Recognition of a LamB/YcsF family protein by a nanobody

The target is a LamB/YcsF family protein from Sporidiobolaceae: MPLDASLNCDAGESFAQYTIGDDENLFPLVSLVNAACGFHGSDFDVMAKTVALARQHGVACGAHPSLPDQQGFGRRVMHLPPDSYRNCLLYQVAALVGFLKVEGLPLSHIKPHGQAYVMAARDLDLAQQIAKVAKLYGVPVLGLPGTAHQRPASSKAPSSSPNGPYVDVLYSDEGNLLAPRSAALRDPVTPDDVYKRARRLIETGTWTSKSGEKELSFPEGTTKVSICVHGDFPGAVDVAGAVRRAIDDVKKGVVQAA

The starting binder is a nanobody, numbered sequentially rather than by an antibody scheme: EVQLLESGGGEVQPGGSLRLSCAASGFTLSKYTMSWYRQAPGKQREWVSTINPDGDTAYAESVKGRFTISRDNAKNTLYLQMSSLRAEDTAVYYCAKSGLERDGGIWHKYIYWGQGTLVTVKP

Predicted structure:
């Protein structure tokens, strides 16, 4: 039975006079956005524009908080004690919530950015801090399947933690994301490849590691997923379009050519 | 039952104009974000223009100044006025309704598509 899939992307990552990503062309294609909260990207004017764009296109808007490393776009390892990690995320989420209230929009979810996300996938103490912030706002955490993102059982009420697999990056045999910063490990992904990956993921609940030797899958009983695309990658709009087409084709019952 | 029926497509010379219509039924059009998308052969479906419930409009950069989205609430109909048409505007044009819904504890935008109408700009 096919999964019920939505599409999300990272957005609002520009700051000052610098443009990162293509929000105006991404927002019409996606179901949800993960809005940068001012540490890795965004600023107070960009945050206002991002939330207004979500209202314009009727897109669900969640928080995309990061470690405090704008120079590294939140993608370098930085160790904070768990309480400081929680406060770092809370600070950022609270800022976005203020701008959401201006536009009359609800906070949809929390999805940390970069190493804040990757480190928490492998560290339950950090994952618990994300869950505590999410519980405060009554929203889910959008997390990587089969990782610590989904294990903080004490944080399940009031909301579930939906699976957020990526289709624009590769996975290790252990199911870890192969970071975009490792150019030697990052294969170019065409829109046709993304379409095939998304169709397989939606129809079977599986995908393959980079080596081709390991089949990865969602936890048993998964019925809903939100497929993730990096908004700051070159060609992100075409990749998002390929995922959108895959979702729509599955809903229509279009048979995939072999 | 939500239905979106596009019409007004056809062949046109470069520099010409067309007006596309999308007759909506099963819902009140003005309460939802309504959009036009297009898909050329061999390409992904791309966004063209949006009008939200407040009446605010947005356009893809490639069509700004040439296309105008509008609606007639009494007729429950969405329009796309296209002018200064170019060969690269050749595509199937789709009307789309979007809604923001909460499902599984998370808010989503859902998109409902029409069947499309073909616009061909002759070389």
């Amino acid at each position: 039975m096919p999964l019920d899939a939505s599409l999300n992307c990272d957005a609002g990552e520009s700051f000052a006079q610098y443009t990162i990503g293509d929000d105006e062309n991404l927002f019409p294609l996606v179901s949800l956005v993960n809005a940068a909260c001012g540490f890795h990207g965004s600023d107070f004017d960009v945050m206002a524009k991002t939330v207004a764009l979500a209202r314009q296109h009727g897109v669900a808007c969640g928080a995309h908080p990061s470690l405090p490393d704008q120079q590294g776009f939140g993608r370098r390892v930085m160790h904070l004690p768990p309480d400081s990690y929680r406060n770092c995320l809370l600070y950022q989420v609270a800022a976005l919530v203020g701008f959401l209230k201006v536009e009359g929009l609800p906070l949809s979810h929390i999805k940390p950015h970069g190493q804040a996300y990757v480190m928490a996938a492998r560290d339950l103490d950090l994952a618990q801090q994300i869950a505590k912030v999410a519980k405060l706002y009554g929203v889910p955490v959008l997390g990587l399947p089969g990782t610590a993102h989904q294990r903080p059982a004490s944080s399940k009420a009031p909301s579930s933690s939906p699976n957020g697999p990526y289709v624009d990056v590769l996975y290790s045999d252990e199911g870890n994301l192969l970071a975009p910063r490792s150019a030697a490990l990052r294969d170019p992904v065409t829109p046709d490849d993304v379409y095939k990956r998304a169709r397989r993921l939606i129809e079977t609940g599986t995908w393959t590691s980079k080596s081709g030797e390991k089949e990865l899958s969602f936890p048993e009983g998964t019925t809903k997923v939100s497929i993730c695309v990096h908004g700051d990658f070159p060609g992100a709009v075409d990749v998002a379009g390929a995922v959108r087409r895959a979702i729509d084709d599955v809903k229509k019952g279009v048979v995939q050519a072999a | 039952e939500v239905q979106l029926l596009e019409s007004g497509g056809g062949e046109v010379q470069p520099g010409g104009s067309l007006r596309l219509s999308c007759a909506a039924s099963g819902f009140t059009l003005s309460k939802y974000t309504m959009s036009w998308y297009r898909q050329a052969p061999g390409k992904q479906r791309e966004w063209v223009s949006t009008i939200n419930p407040d009446g605010d409009t947005a356009y893809a950069e490639s069509v700004k100044g040439r296309f105008t989205i509008s609606r007639d609430n009494a007729k429950n109909t969405l329009y796309l006025q296209m002018s200064s048409l170019r060969a690269e505007d050749t595509a199937v044009y789709y009307c789309a309704k979007s809604g923001l819904e909460r499902d599984g504890g998370i808010w989503h935008k859902y998109i409902y598509w029409g069947q499309g109408t073909l616009v061909t700009v002759k070389p």

The site combines helices, loops and strands. The binder's CDR1 and CDR2 meet the target helix bearing R55, Q56 and H57. CDR3 lies across target S31, L32, A60 and P106, while the framework touches target P28 and the helix around R245. All structures and outcomes here come from computation, with no experiment behind them.

Upon D56→S in CDR2, the complex is predicted to form far less readily. Binder D56 hydrogen-bonds to target Q56 through its backbone, and the candidate has no reliable placement. Serine could make the same bond, so that contact does not explain the loss.

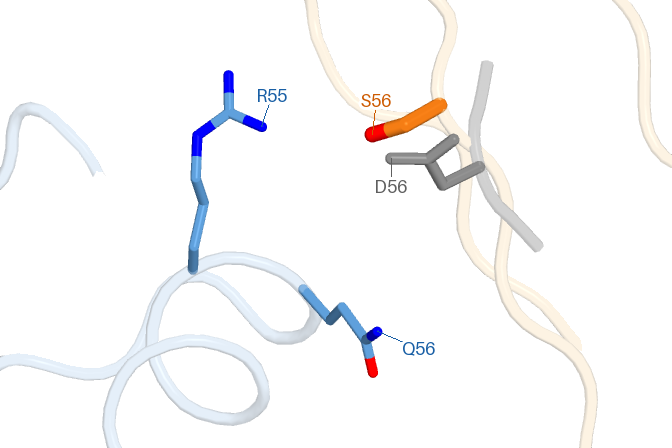
D56→S near target R55 and Q56, with the old side chain gray, the new one orange and target residues blue. Here and below, any dashes link polar atoms that lie close in one sampled model; the text follows the consensus of the predictions, so the two can differ.

My guess, from the model, is that G104→Y greatly weakens binding. This CDR3 glycine only grazes target S160, and with tyrosine no convincing complex emerges. The loop may need glycine's flexibility or small size.

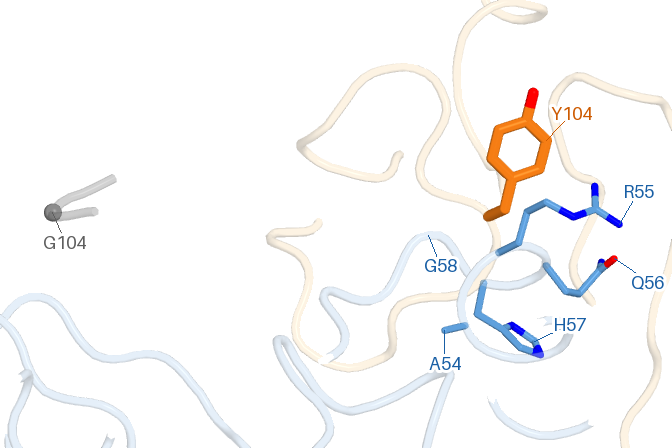
G104→Y laid onto the earlier pose, with target A54 through G58.

In the K109→R variant, the modelled interaction with the target is strengthened. The CDR3 lysine already hydrogen-bonds to the backbone of target F27, P28 and V30. Arginine keeps these bonds, adds one to the backbone of target H57 and rests against P28. Its broad guanidinium group probably reaches more carbonyl oxygens than a single amine can. This candidate becomes the current lead.

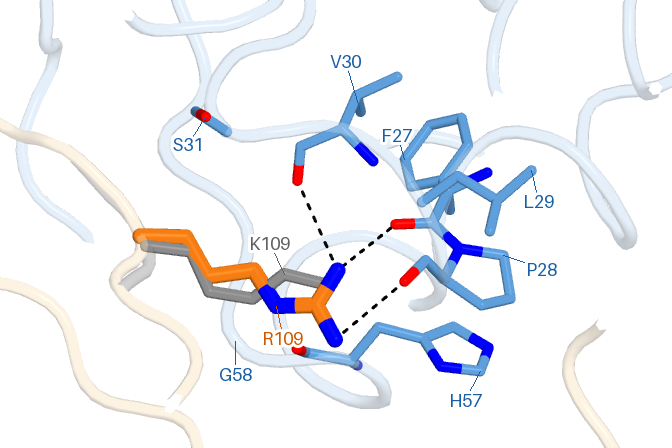
K109→R among target F27, P28, V30, S31 and H57.

Upon A58→S in CDR2, the complex is expected to form less readily. Serine keeps alanine's contact with target Q56 and adds a hydrogen bond, but binder H108 loses its bond to target S6. A new local bond need not improve the whole interface.

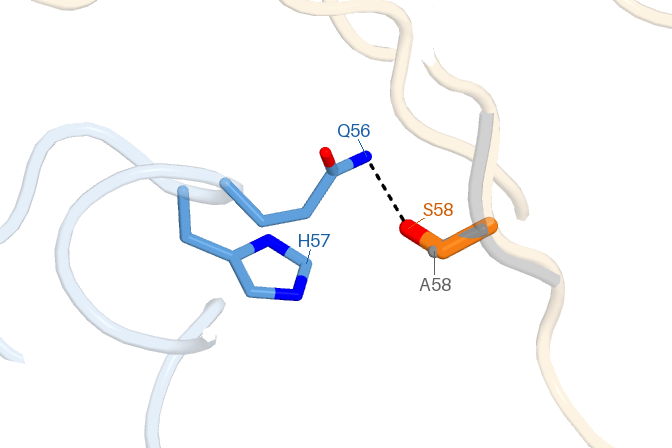
A58→S beside target Q56 and H57.

The prediction is that H108→Q in CDR3 strengthens binding. Glutamine retains the hydrogen bond to target S6 and also lies against target L32, suggesting that a flexible amide fits these strands better than a ring. The change joins the current lead.

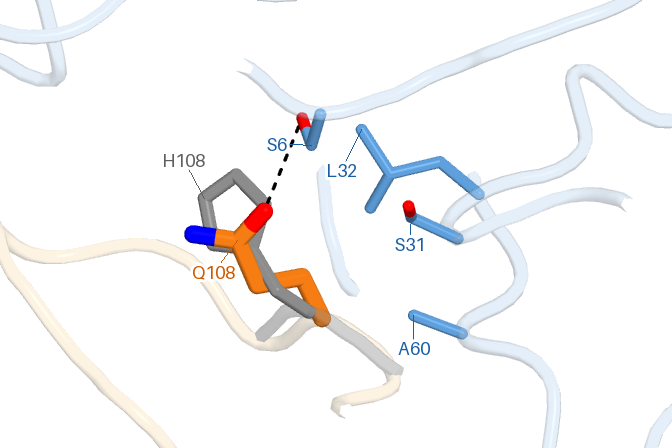
H108→Q with target S6, S31, L32 and A60.

In the D56→E variant, the computed interaction is preserved. The backbone bond to target Q56 survives, although binder Q44 loses touch with target G241. Since glutamate is tolerated and serine is not, negative charge near target R55 may matter. The current lead keeps aspartate.

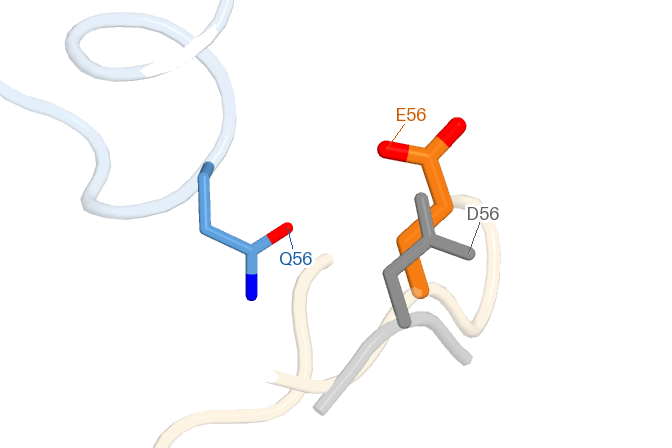
D56→E beside target Q56.

Upon N52→L + L100→F, the complex is predicted to form far less readily. In CDR2, leucine still touches target Q56 but cannot supply asparagine's hydrogen bond. In CDR3, phenylalanine trades target G58 for P106. Binder D56 gains a salt bridge to target R55 but loses its bond to Q56, and binder T33 parts from target H57. Either change could be responsible.

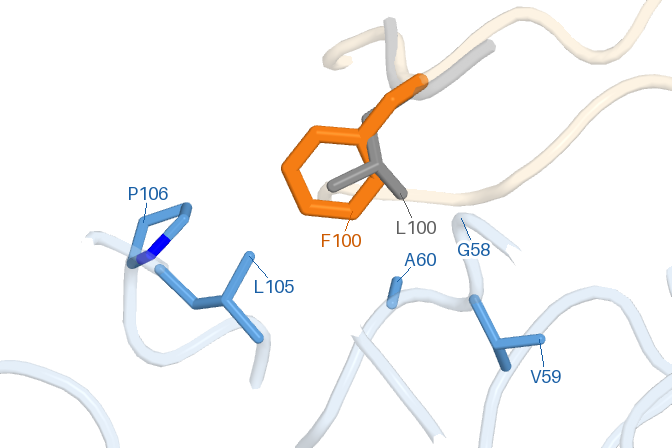
L100→F with target G58, V59, A60 and P106.

The expectation is that Q108→S + R109→S greatly weakens binding. Binder S108 scarcely reaches target S6 and L32. Binder S109 keeps the main-chain pairing with target S31 and bonds to the backbone of G58, but gives up the bonds to target F27, P28 and V30. Serine seems too short at one or both positions.

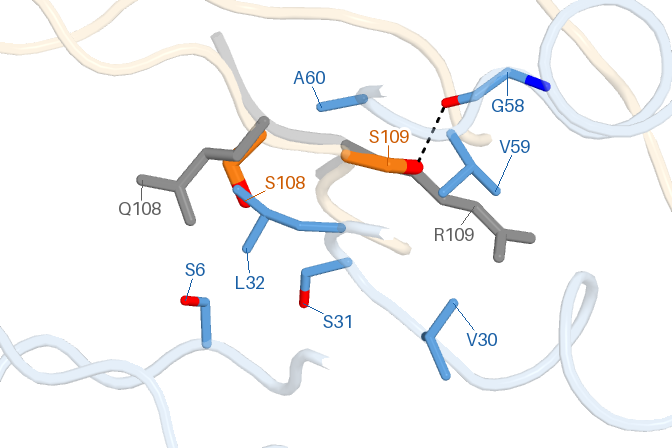
Q108→S + R109→S with target S6, V30, S31, L32 and G58.

In the W107→V variant, the modelled interaction is about as strong as before. Valine loses tryptophan's packing against target P106 and S108 but keeps the backbone hydrogen bond to the latter. The main chain may therefore matter more than the ring at this CDR3 position. The current lead retains tryptophan.

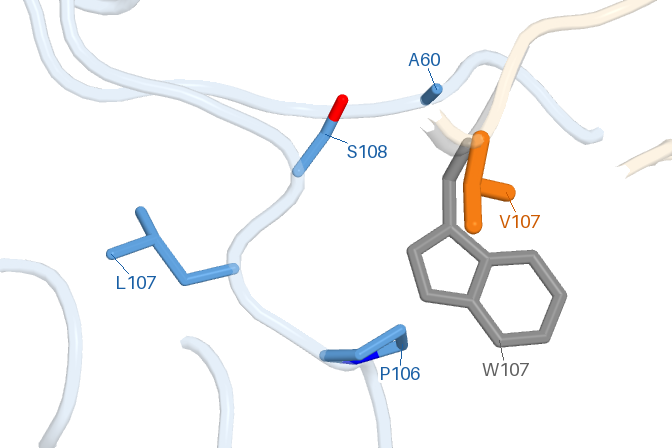
W107→V near target P106, L107 and S108.

Upon A58→S + L100→I, the complex is computed to form more readily. Serine turns a marginal contact with target Q56 into a hydrogen bond. Isoleucine exchanges target G58 for P106 while staying on the nonpolar V59 and A60. Binder T33 also gains a bond to the backbone of target Q56, and binder T50 settles against that residue. Serine alone was unfavorable in an earlier lead, which points to isoleucine or the combination, though isoleucine is never tested separately. Both changes enter the current lead.

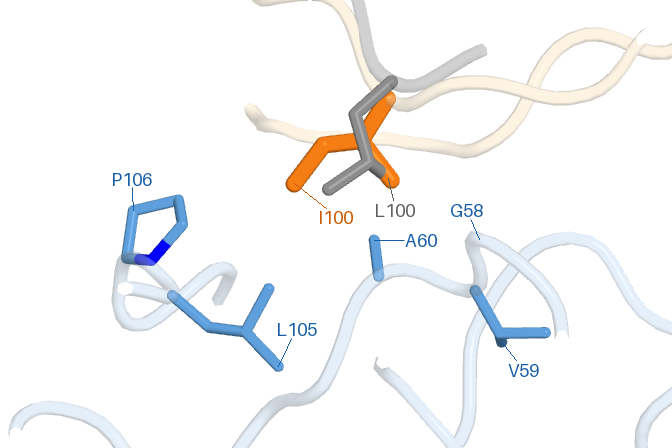
L100→I with target G58, V59, A60 and P106.

My guess, following the prediction, is that S58→H + R109→N weakens binding severely. The changes remove the hydroxyl bonded to target Q56 and the arginine bonded to the backbone of target F27, P28, V30 and H57. The candidate finds no dependable pose, and the two effects cannot be separated.

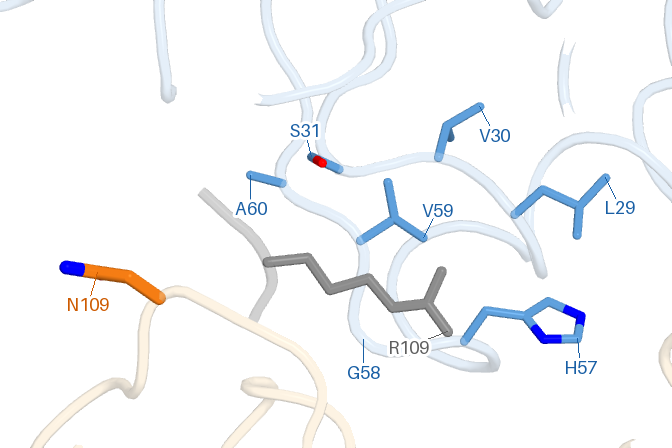
R109→N laid onto the earlier pose, with target V30, S31, H57 and G58.

In the I100→V variant, the predicted interaction is weakened. Valine touches target G58 and V59 but no longer A60 or P106, and binder T33 and T50 lose their contacts with target Q56. One carbon smaller than isoleucine, it apparently cannot span the nonpolar patch.

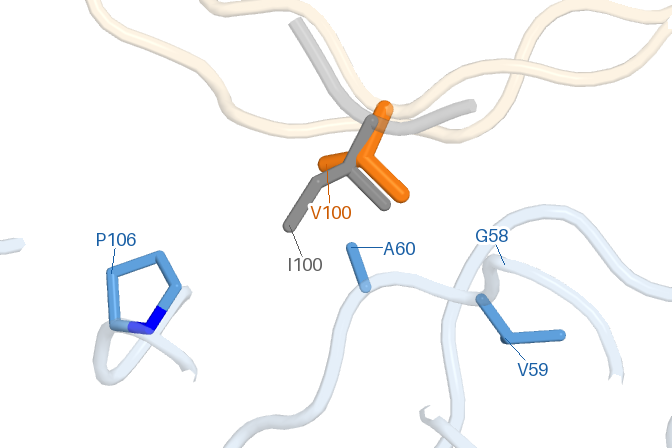
I100→V with target G58, V59, A60 and P106.

Upon G105→I, the complex is expected to form far less readily. This CDR3 glycine merely brushes target P140, yet the candidate cannot be placed with confidence. As at binder position 104, a bulky residue may disturb the loop's shape.

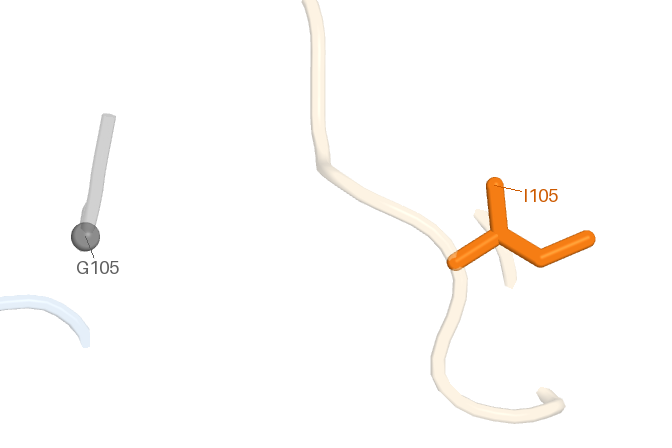
G105→I laid onto the earlier pose, with no target residue near enough to draw.

The model suggests that R109→F greatly weakens binding. No credible complex remains to inspect. A phenyl ring offers bulk but no hydrogen-bond donors, so it would presumably leave unsatisfied the carbonyls of target F27, P28, V30 and H57 that arginine serves.

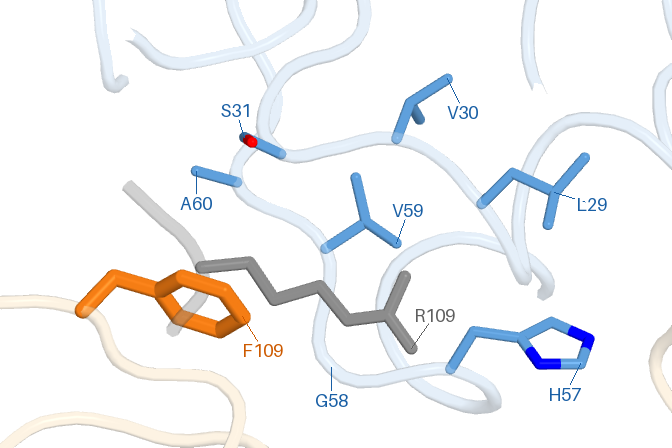
R109→F laid onto the earlier pose, with target V30, S31, H57 and V59.

In the N52→F + G99→A variant, the computed interaction is much weakened. Phenylalanine leans on target R55 in place of asparagine's bond to Q56. In CDR3, glycine's faint contact with target G58 gives way to no steady contact. Despite some gains elsewhere, binder T33 loses target Q56 and H57, and binder Y37 loses its bond to target P28. Both candidates that replace binder N52 fare poorly, but each carries a second change.

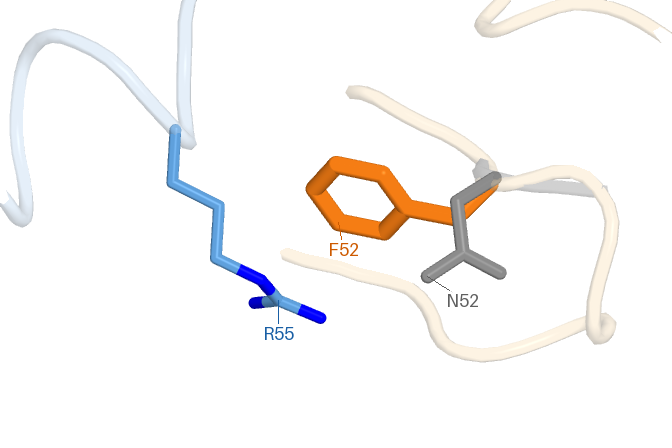
N52→F beside target R55, with the old binder laid onto the new pose.

Upon R109→K, the complex is predicted to form less readily. Lysine keeps the bonds to target F27, P28 and V30 but loses the bond to H57 and the packing against P28. Binder T33 also loses its bond to target Q56. The reversal supports the earlier preference for arginine.

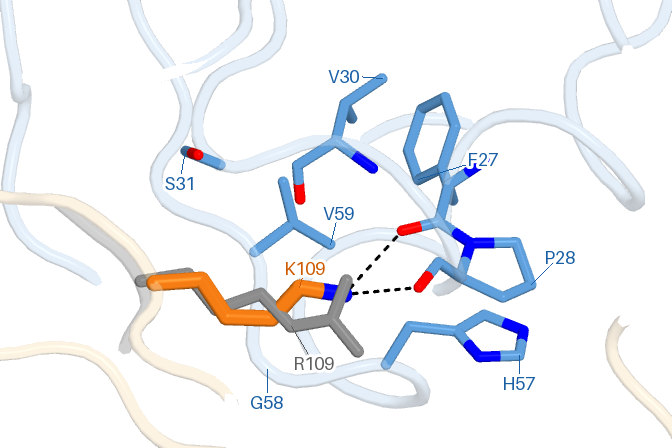
R109→K among target F27, P28, V30, S31 and H57.

The best design carries A58→S + L100→I + H108→Q + K109→R and is predicted to bind far better than the starting nanobody: EVQLLESGGGEVQPGGSLRLSCAASGFTLSKYTMSWYRQAPGKQREWVSTINPDGDTSYAESVKGRFTISRDNAKNTLYLQMSSLRAEDTAVYYCAKSGIERDGGIWQRYIYWGQGTLVTVKP

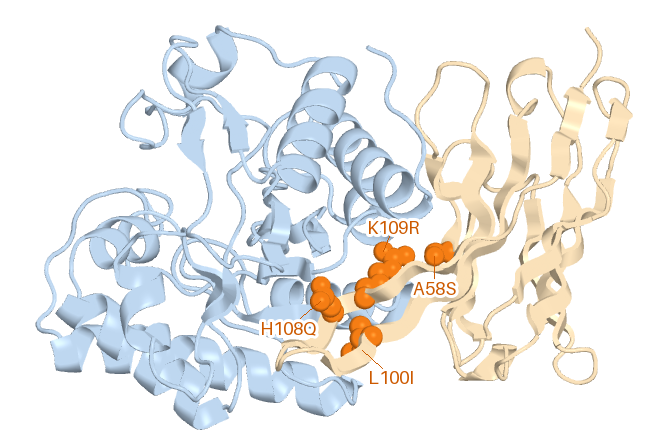
The final complex, with the target pale blue, the binder pale orange and the changed side chains as orange spheres.

For this target, the predictions favor a long hydrogen-bond donor at binder position 109, arginine over lysine, facing the backbone of target F27, P28, V30 and H57. At binder 108 they favor glutamine, which reaches target S6 and L32. At binder 100 they prefer isoleucine to valine for covering target V59, A60 and P106. Around target R55 and Q56, the favored CDR2 is polar, retaining N52, the salt-bridging D54 and an acidic residue at 56, with S58 appearing in an improved design only alongside I100. Binder 107 tolerates valine, with its backbone bond intact. The changes to avoid are bulk at binder G104 and G105, serine at 56 and phenylalanine at 109. On the weaker evidence of paired changes, the predictions also disfavor short side chains at binder 108 and 109 and hydrophobic ones at 52.